# Side-chain swaps in a nanobody against a STAS/SEC14 domain protein

The target is a STAS/SEC14 domain-containing protein from a candidate division Zixibacteria bacterium.

Target sequence: MSGWHLEYSIDVDPEIRVVYEKIFGVWRISTAESFVKDYEVEVASLIKKPWARLCDLTNWKTAYPEVVDIIGQHLVWCKEHNMVWSVNVINNPVTYGQLQRMFDKGGTRKISKTFRTRSEADQFLREKGFAKKSSTTPWG

Starting nanobody, numbered sequentially along the chain, as is the target: EVQLVESGGGLVQAGGSLGLSCSASGLTIRLFRMGWYRQAPGKQREFVARIWLFTSEEYADTVKGRFTISRDNAKNTVYLQMNSLKPEDTAVYYCSSRLSADDTYWGQGTLVTVSS

Predicted complex (target, then binder):
Amino acid sequence: MSGWHLEYSIDVDPEIRVVYEKIFGVWRISTAESFVKDYEVEVASLIKKPWARLCDLTNWKTAYPEVVDIIGQHLVWCKEHNMVWSVNVINNPVTYGQLQRMFDKGGTRKISKTFRTRSEADQFLREKGFAKKSSTTPWG
Amino acid sequence: EVQLVESGGGLVQAGGSLGLSCSASGLTIRLFRMGWYRQAPGKQREFVARIWLFTSEEYADTVKGRFTISRDNAKNTVYLQMNSLKPEDTAVYYCSSRLSADDTYWGQGTLVTVSS
């Protein structure tokens, strides 16, 4: 586990083709740089076919203004590399505003969905076809 | 305001090399995708190379292995090193900066002519 960070985690499920992200704390330029570099490595096997992200933002406090530009560029990259849904779990009005600006800069607003709970976000992705095969049921 | 100024264009013999530069002002290139496009007379503008914020570089198939995009963040400058040039590479080369999904800035272009 190289690249350990307290401000985020990135977990890829290659079977259902969802990238699970958890975001914590206050993000600086260095945090965003590390995240984007890790992300592009982690998702390399997915980018030739449709995939989705599910981002848990419930522990995210804020980001420096330059981070909005960096994540906007990252979202442009994701969309250009076959990301078809950007699903977010968020319940803080302050961070919601920053997230909306990121969607705008990334051109992903039409494919971005926000929910207050992880369960709702998971259900949305299942309904869009991002689910485990019928012979197995992921509980939770 | 954002300005992109290309330089380094000129006449070069087939098989030769040429380096292009794009000096940026009004933005910090470290934070934005930068790229090179080209347009030959009577043809559509086509993608040549782009460099994403930190690590990813992408090239058109027609230039892979011959062209290299790079950046120097301290000088706020993007480069395109062109090797093994062919007459088909003759075009006006444009630097671009993608500030957001809806905002792309272009330089005025620099002419590259590759003679037989």

All structures and binding changes described here are computed predictions, not measurements.

## 1. Leucine 31 to glycine

The first step swaps leucine 31, in the binder's CDR1 loop, to glycine, and the predicted interface is worse than that of the starting design. Leu31 rests against the target's Glu66 and Ile70, whereas the glycine variant has no reliably modelled pose. Glycine offers no side chain to cover Ile70 and loosens the backbone, and either effect could be responsible. Leucine stays.

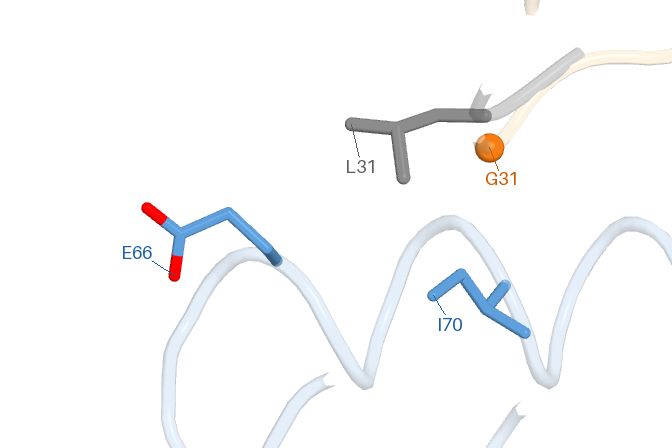
Leucine 31 to glycine beside Glu66 and Ile70, with the old side chain in gray, the new residue in orange and target residues in blue. Only one of the repeated predictions is pictured each time, with dashes for its possible hydrogen bonds; the discussion ignores those that don't recur across predictions.

## 2. Serine 100 to leucine

With serine 100 in CDR3 swapped to leucine, predicted binding is weaker than that of the best design so far. Ser100 lies against the target's Lys105. The leucine variant cannot be placed on the target with confidence, so its contacts are unknown, but a larger, nonpolar side chain may fit poorly here. Serine is retained.

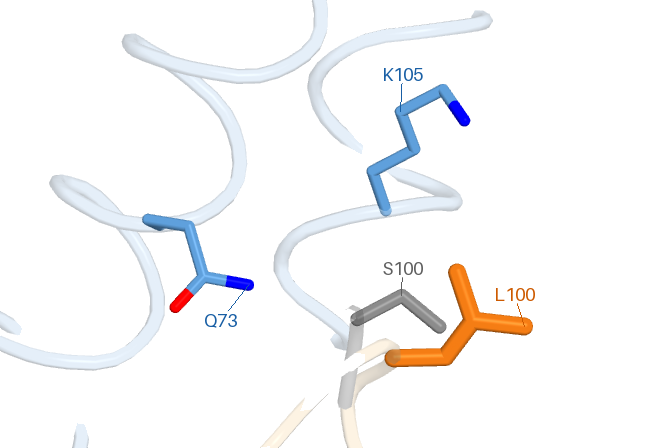
Serine 100 to leucine, with the target's Gln73 and Lys105.

## 3. Arginine 98 to phenylalanine

Swapping arginine 98 in CDR3 to phenylalanine sends predicted binding down. Arg98 forms a salt bridge with the target's Glu80 and a backbone hydrogen bond to Gln73. Phenylalanine makes neither, leaning instead on Gln73 and Val76. Elsewhere, the binder's Thr55 parts from Lys37 and Glu40, and its Ala101 no longer packs against Gly106. The rigid ring seems to shift the binder's seating, and the swap is dropped.

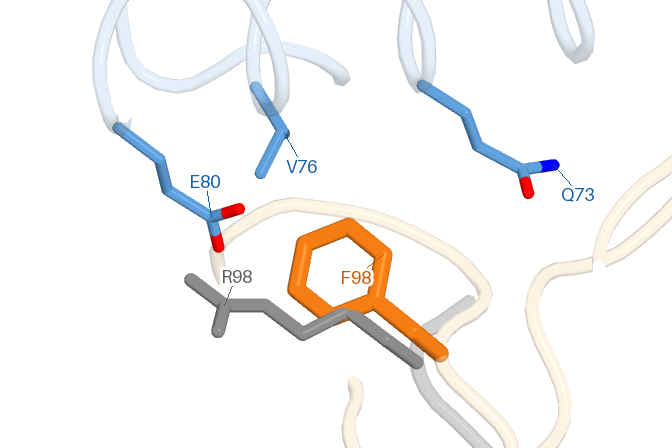
Arginine 98 to phenylalanine, with the target's Gln73, Val76 and Glu80.

## 4. Arginine 98 to methionine

The variant with arginine 98 swapped to methionine is predicted to bind better. Met98 also gives up the Glu80 salt bridge, but it keeps the backbone hydrogen bond to Gln73 while packing against Val76. A flexible, nonpolar chain can probably reach the valine without displacing the backbone as a ring might. The gain comes despite some lost packing by the binder's Leu53, Phe54 and Thr55. This becomes the best design so far.

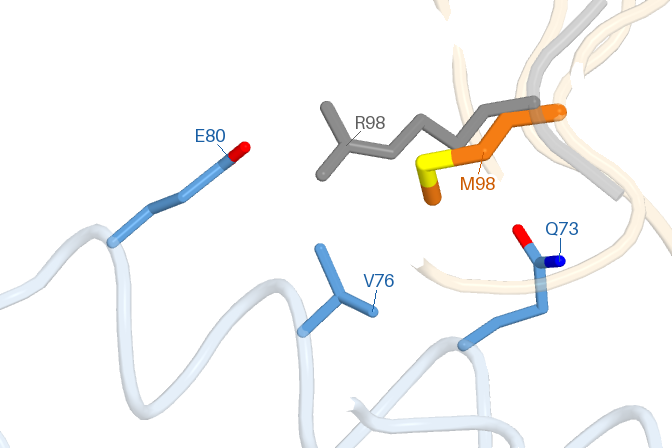
Arginine 98 to methionine, with the target's Gln73, Val76 and Glu80.

## 5. Leucine 53 to valine

Changing leucine 53 in CDR2 to valine produces looser predicted binding. In the best design so far, Leu53 meets the target's Val36, whereas valine only grazes Lys37. The binder's Trp52 and Phe54 pick up Ile70, but Trp52 leaves Trp77, and Arg33 trades its backbone hydrogen bond to Gln73 for simple packing. Valine branches close to the backbone, which may set the loop in a less suitable shape. Leucine remains.

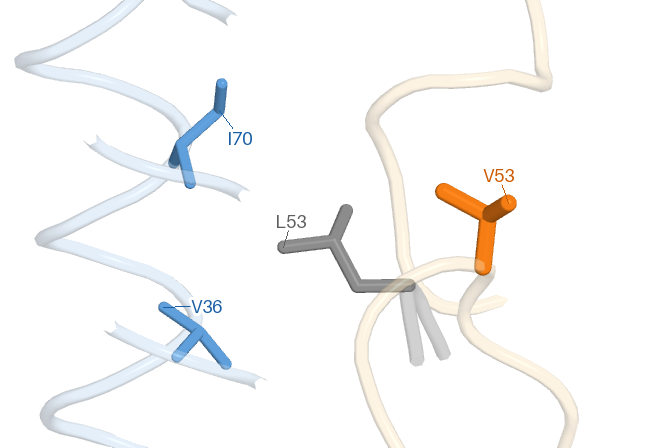
Leucine 53 to valine, with the target's Val36 and Ile70.

## 6. Leucine 31 to isoleucine

When the binder's leucine 31 becomes isoleucine, predicted binding holds about steady. Ile31 loses touch with the target's Glu66 but still covers Ile70, which suggests that the hydrophobic contact is the more important of the two. With nothing gained, the swap is not carried forward.

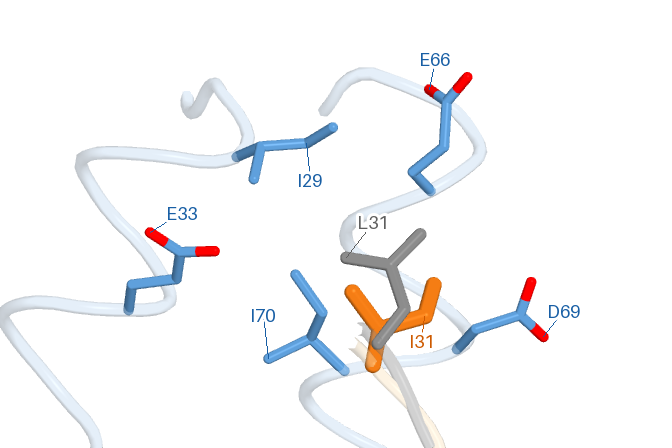
Leucine 31 to isoleucine, with the target's Ile29, Glu33, Glu66, Asp69 and Ile70.

## 7. Arginine 50 to tyrosine

This step swaps arginine 50 in CDR2 to tyrosine, and the predicted interface is better than that of the best design so far. Arg50 forms a salt bridge with the target's Glu80 in that design, while Tyr50 makes no persistent contact, so the residue's own contacts do not explain the gain. The effect may be indirect, since the binder's Leu53 regains Gln73 and Phe54 regains Ile70. Tyr50 is carried forward alongside Met98.

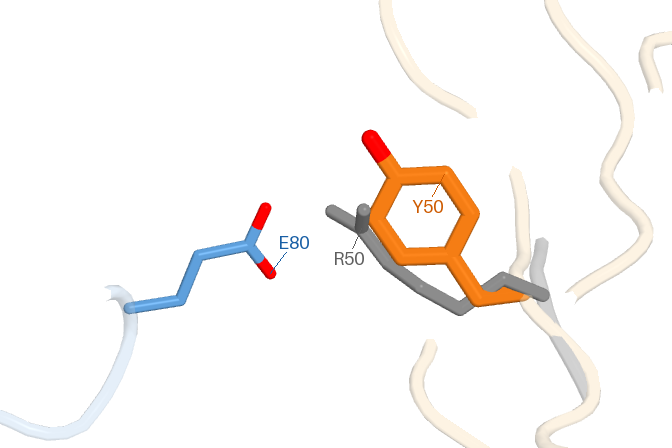
Arginine 50 to tyrosine, with the target's Glu80.

## 8. Arginine 33 to glycine

With arginine 33 in CDR1 swapped to glycine, predicted binding is far weaker. The backbone hydrogen bond to the target's Gln73 survives, but the salt bridge to Glu80 goes. The binder's Arg30 also loses its salt bridge to Glu33, and Leu31 lifts off Glu66 and Ile70. New contacts from Trp52 to the target's His81 and from Ala101 to Gly107 do not compensate.

With positions 50 and 98 now neutral, Arg33 is the last salt-bridge partner of Glu80. Losing it while making the backbone more flexible plausibly unseats much of CDR1. Arginine stays.

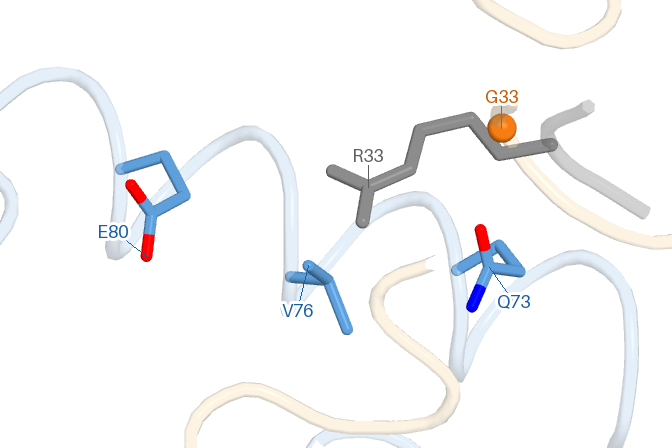
Arginine 33 to glycine, with the target's Gln73, Val76 and Glu80.

## 9. Leucine 31 to phenylalanine

Swapping the binder's leucine 31 to phenylalanine leaves predicted binding essentially flat. The ring keeps the target's Glu66 and Ile70 and reaches Ile29 as well, but the binder's Phe54 loses Ile70, perhaps cancelling the benefit. Position 31 appears to need hydrophobic bulk more than one exact shape. Leucine is kept.

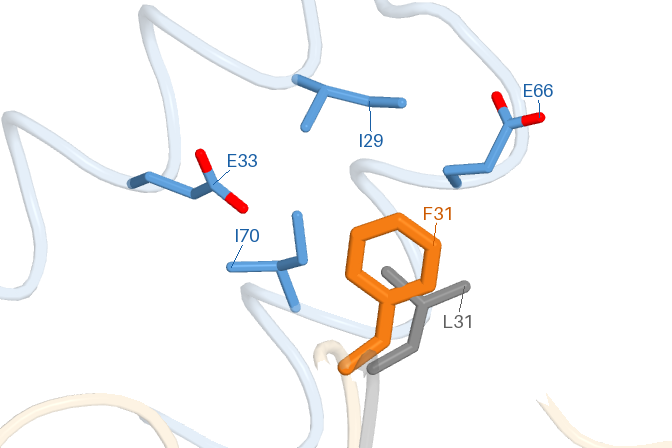
Leucine 31 to phenylalanine, with the target's Ile29, Glu33, Glu66 and Ile70.

## 10. Phenylalanine 32 to leucine

The variant with phenylalanine 32 in CDR1 swapped to leucine is predicted to bind less well. Phe32 lies against the target's Asp69 and Gln73, one helical turn apart, while leucine only brushes Gln73. The binder's Trp52 slides from Val76 and Trp77 toward Val36 and Ile70, and Leu53 loses Ile70, although Leu31 gains Ile29. A broad, flat ring seems to span this stretch of helix better than a branched chain. The swap is set aside.

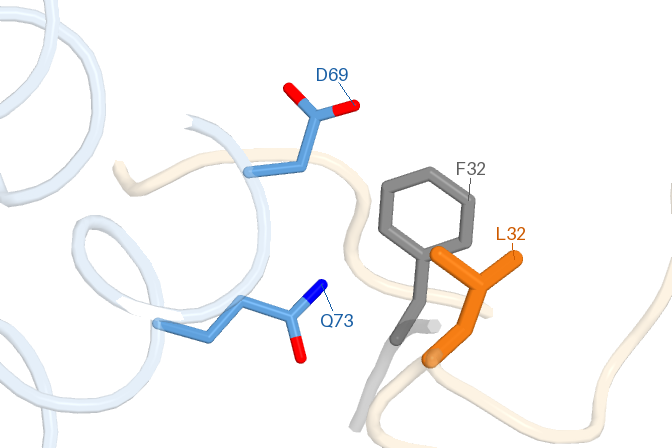
Phenylalanine 32 to leucine, with the target's Asp69 and Gln73.

## 11. Phenylalanine 54 to alanine

Changing phenylalanine 54 in CDR2 to alanine gives roughly equivalent predicted binding. Phe54 touches the target's Glu33, Val36, Lys37 and Ile70, whereas alanine scarcely reaches Lys37. The binder's Trp52 moves onto Val36, Ile70 and Gln73, leaving Val76 and Trp77, and Leu53 loses Ile70. The tryptophan may stand in for the missing ring, so a well-connected residue need not be indispensable. The best design so far keeps Phe54.

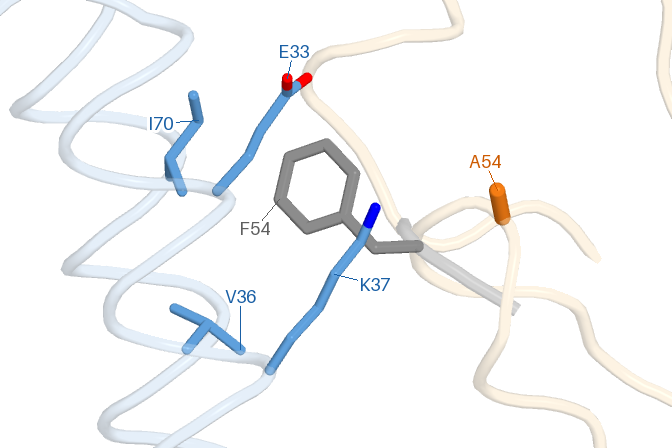
Phenylalanine 54 to alanine, with the target's Glu33, Val36, Lys37 and Ile70.

## 12. Leucine 53 to proline

When the binder's leucine 53 becomes proline, predicted binding improves over the best design so far. Leu53 at this stage packs against the target's Ile70 and Gln73, and Pro53 keeps only Gln73, so added contact is not the explanation. Proline restricts the backbone and may hold CDR2 in a shape that suits the target. Taken with the valine result, this suggests that loop geometry matters more here than side-chain size. Pro53 joins Tyr50 and Met98.

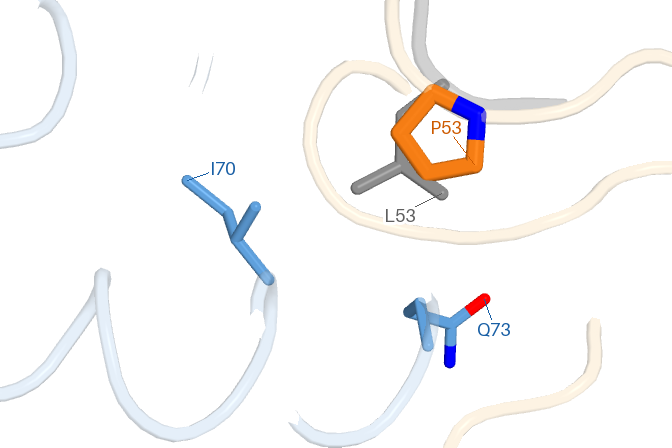
Leucine 53 to proline, with the target's Ile70 and Gln73.

## 13. Phenylalanine 32 to serine

This step swaps the binder's phenylalanine 32 to serine, and the predicted interface is worse. Serine loses the target's Asp69 and hardly meets Gln73. Around it, the binder's Leu31 loses Glu66, Phe54 loses Val36, and Arg33 loses its backbone hydrogen bond to Gln73. As with leucine, removing the ring seems to unsettle other contacts too. Phenylalanine stays.

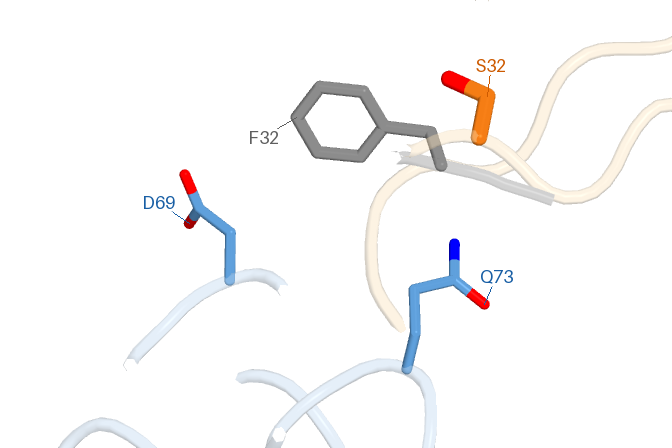
Phenylalanine 32 to serine, with the target's Asp69 and Gln73.

## 14. Phenylalanine 32 to tyrosine

With the binder's phenylalanine 32 swapped to tyrosine, predicted binding is on par with that of the best design so far. Tyr32 preserves the packing against the target's Asp69 and Gln73 and adds a hydrogen bond to Asp69. That bond may only repay the cost of taking both polar groups out of water, leaving the ring as the useful feature. The swap is not adopted.

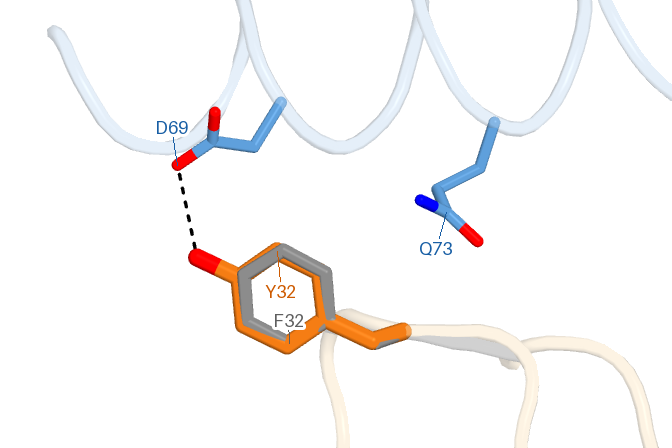
Phenylalanine 32 to tyrosine, with the target's Asp69 and Gln73.

## 15. Serine 100 to phenylalanine

Swapping the binder's serine 100 to phenylalanine sends predicted binding sharply down. Both residues pack against the target's Lys105, so the contacts do not account for the fall. Since leucine also fares badly, a reasonable inference is that this part of CDR3 tolerates bulky hydrophobic groups poorly. Serine remains.

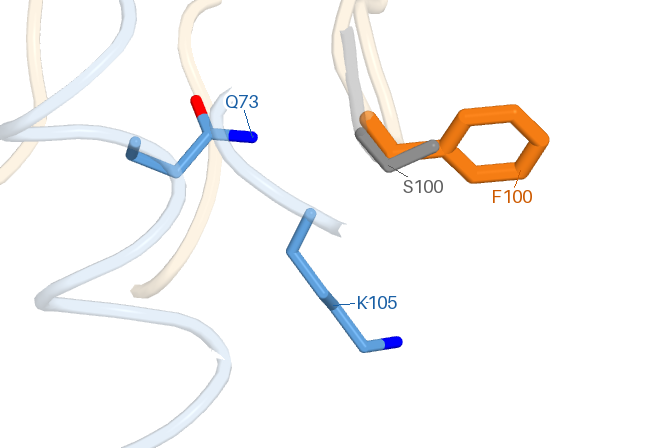
Serine 100 to phenylalanine, with the target's Gln73 and Lys105.

## 16. Tyrosine 50 to arginine

The variant with the binder's tyrosine 50 returned to arginine is predicted to bind about as well as the best design so far. Tyr50 only skims the target's Glu80, and the restored arginine makes no lasting contact, although the binder's Trp52 now packs against Glu80. The advantage tyrosine shows in step 7 is not evident with Pro53 present, so it may depend on the rest of the loop. Tyrosine is retained.

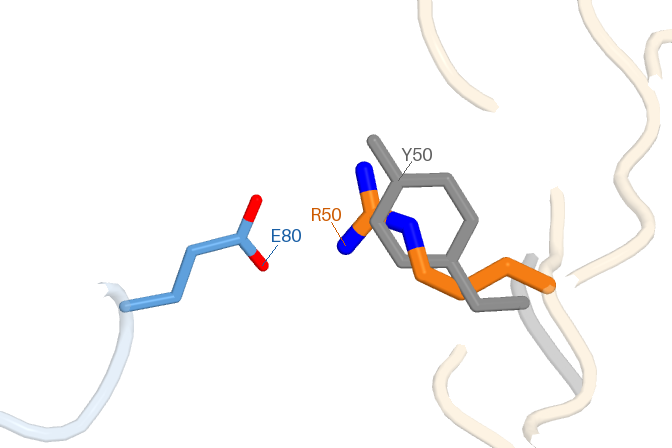
Tyrosine 50 to arginine, with the target's Glu80.

## What the target wants from a binder

The best design overall combines arginine 50 to tyrosine, leucine 53 to proline and arginine 98 to methionine. It is predicted to bind far better than the starting nanobody, with a confidently modelled interface.

Final sequence: EVQLVESGGGLVQAGGSLGLSCSASGLTIRLFRMGWYRQAPGKQREFVAYIWPFTSEEYADTVKGRFTISRDNAKNTVYLQMNSLKPEDTAVYYCSSMLSADDTYWGQGTLVTVSS

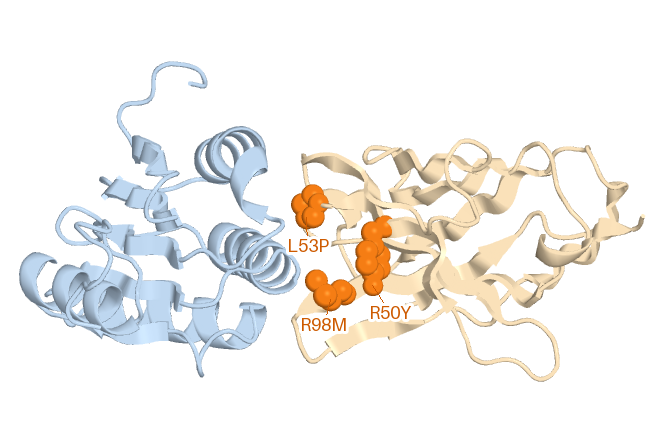
The whole final complex, with the target in pale blue, the binder in pale orange and the side chains that differ from the start as orange spheres.

The predictions favor a binder anchored on the helical face around the target's Gln73, which makes hydrogen bonds with the backbone of binder residues 33, 98 and 99. In CDR1, they favor a sizeable hydrophobic residue at 31 over Ile70, an aromatic ring at 32 across Asp69 and Gln73, and arginine at 33 paired with Glu80. The binder's Arg30 adds a salt bridge to Glu33, though it is never varied.

In CDR2, proline is preferred at 53, while Phe54 can shrink to alanine and the preference for tyrosine at 50 depends on context. The binder's Trp52 covers Val76 and Trp77, Thr55 and Ser56 hydrogen-bond to Glu40, and Glu58 bonds to His81 despite lying near the like-charged Glu80. None of these is tested by a swap. In CDR3, the predictions favor flexible, nonpolar methionine at 98 against Val76, and a small serine at 100, next to the backbone hydrogen bond between the binder's Ala101 and the target's Lys105.

The swaps to avoid, on these predictions, are glycine at 31 or 33, loss of the ring at 32, valine at 53, phenylalanine at 98 and bulky hydrophobic residues at 100.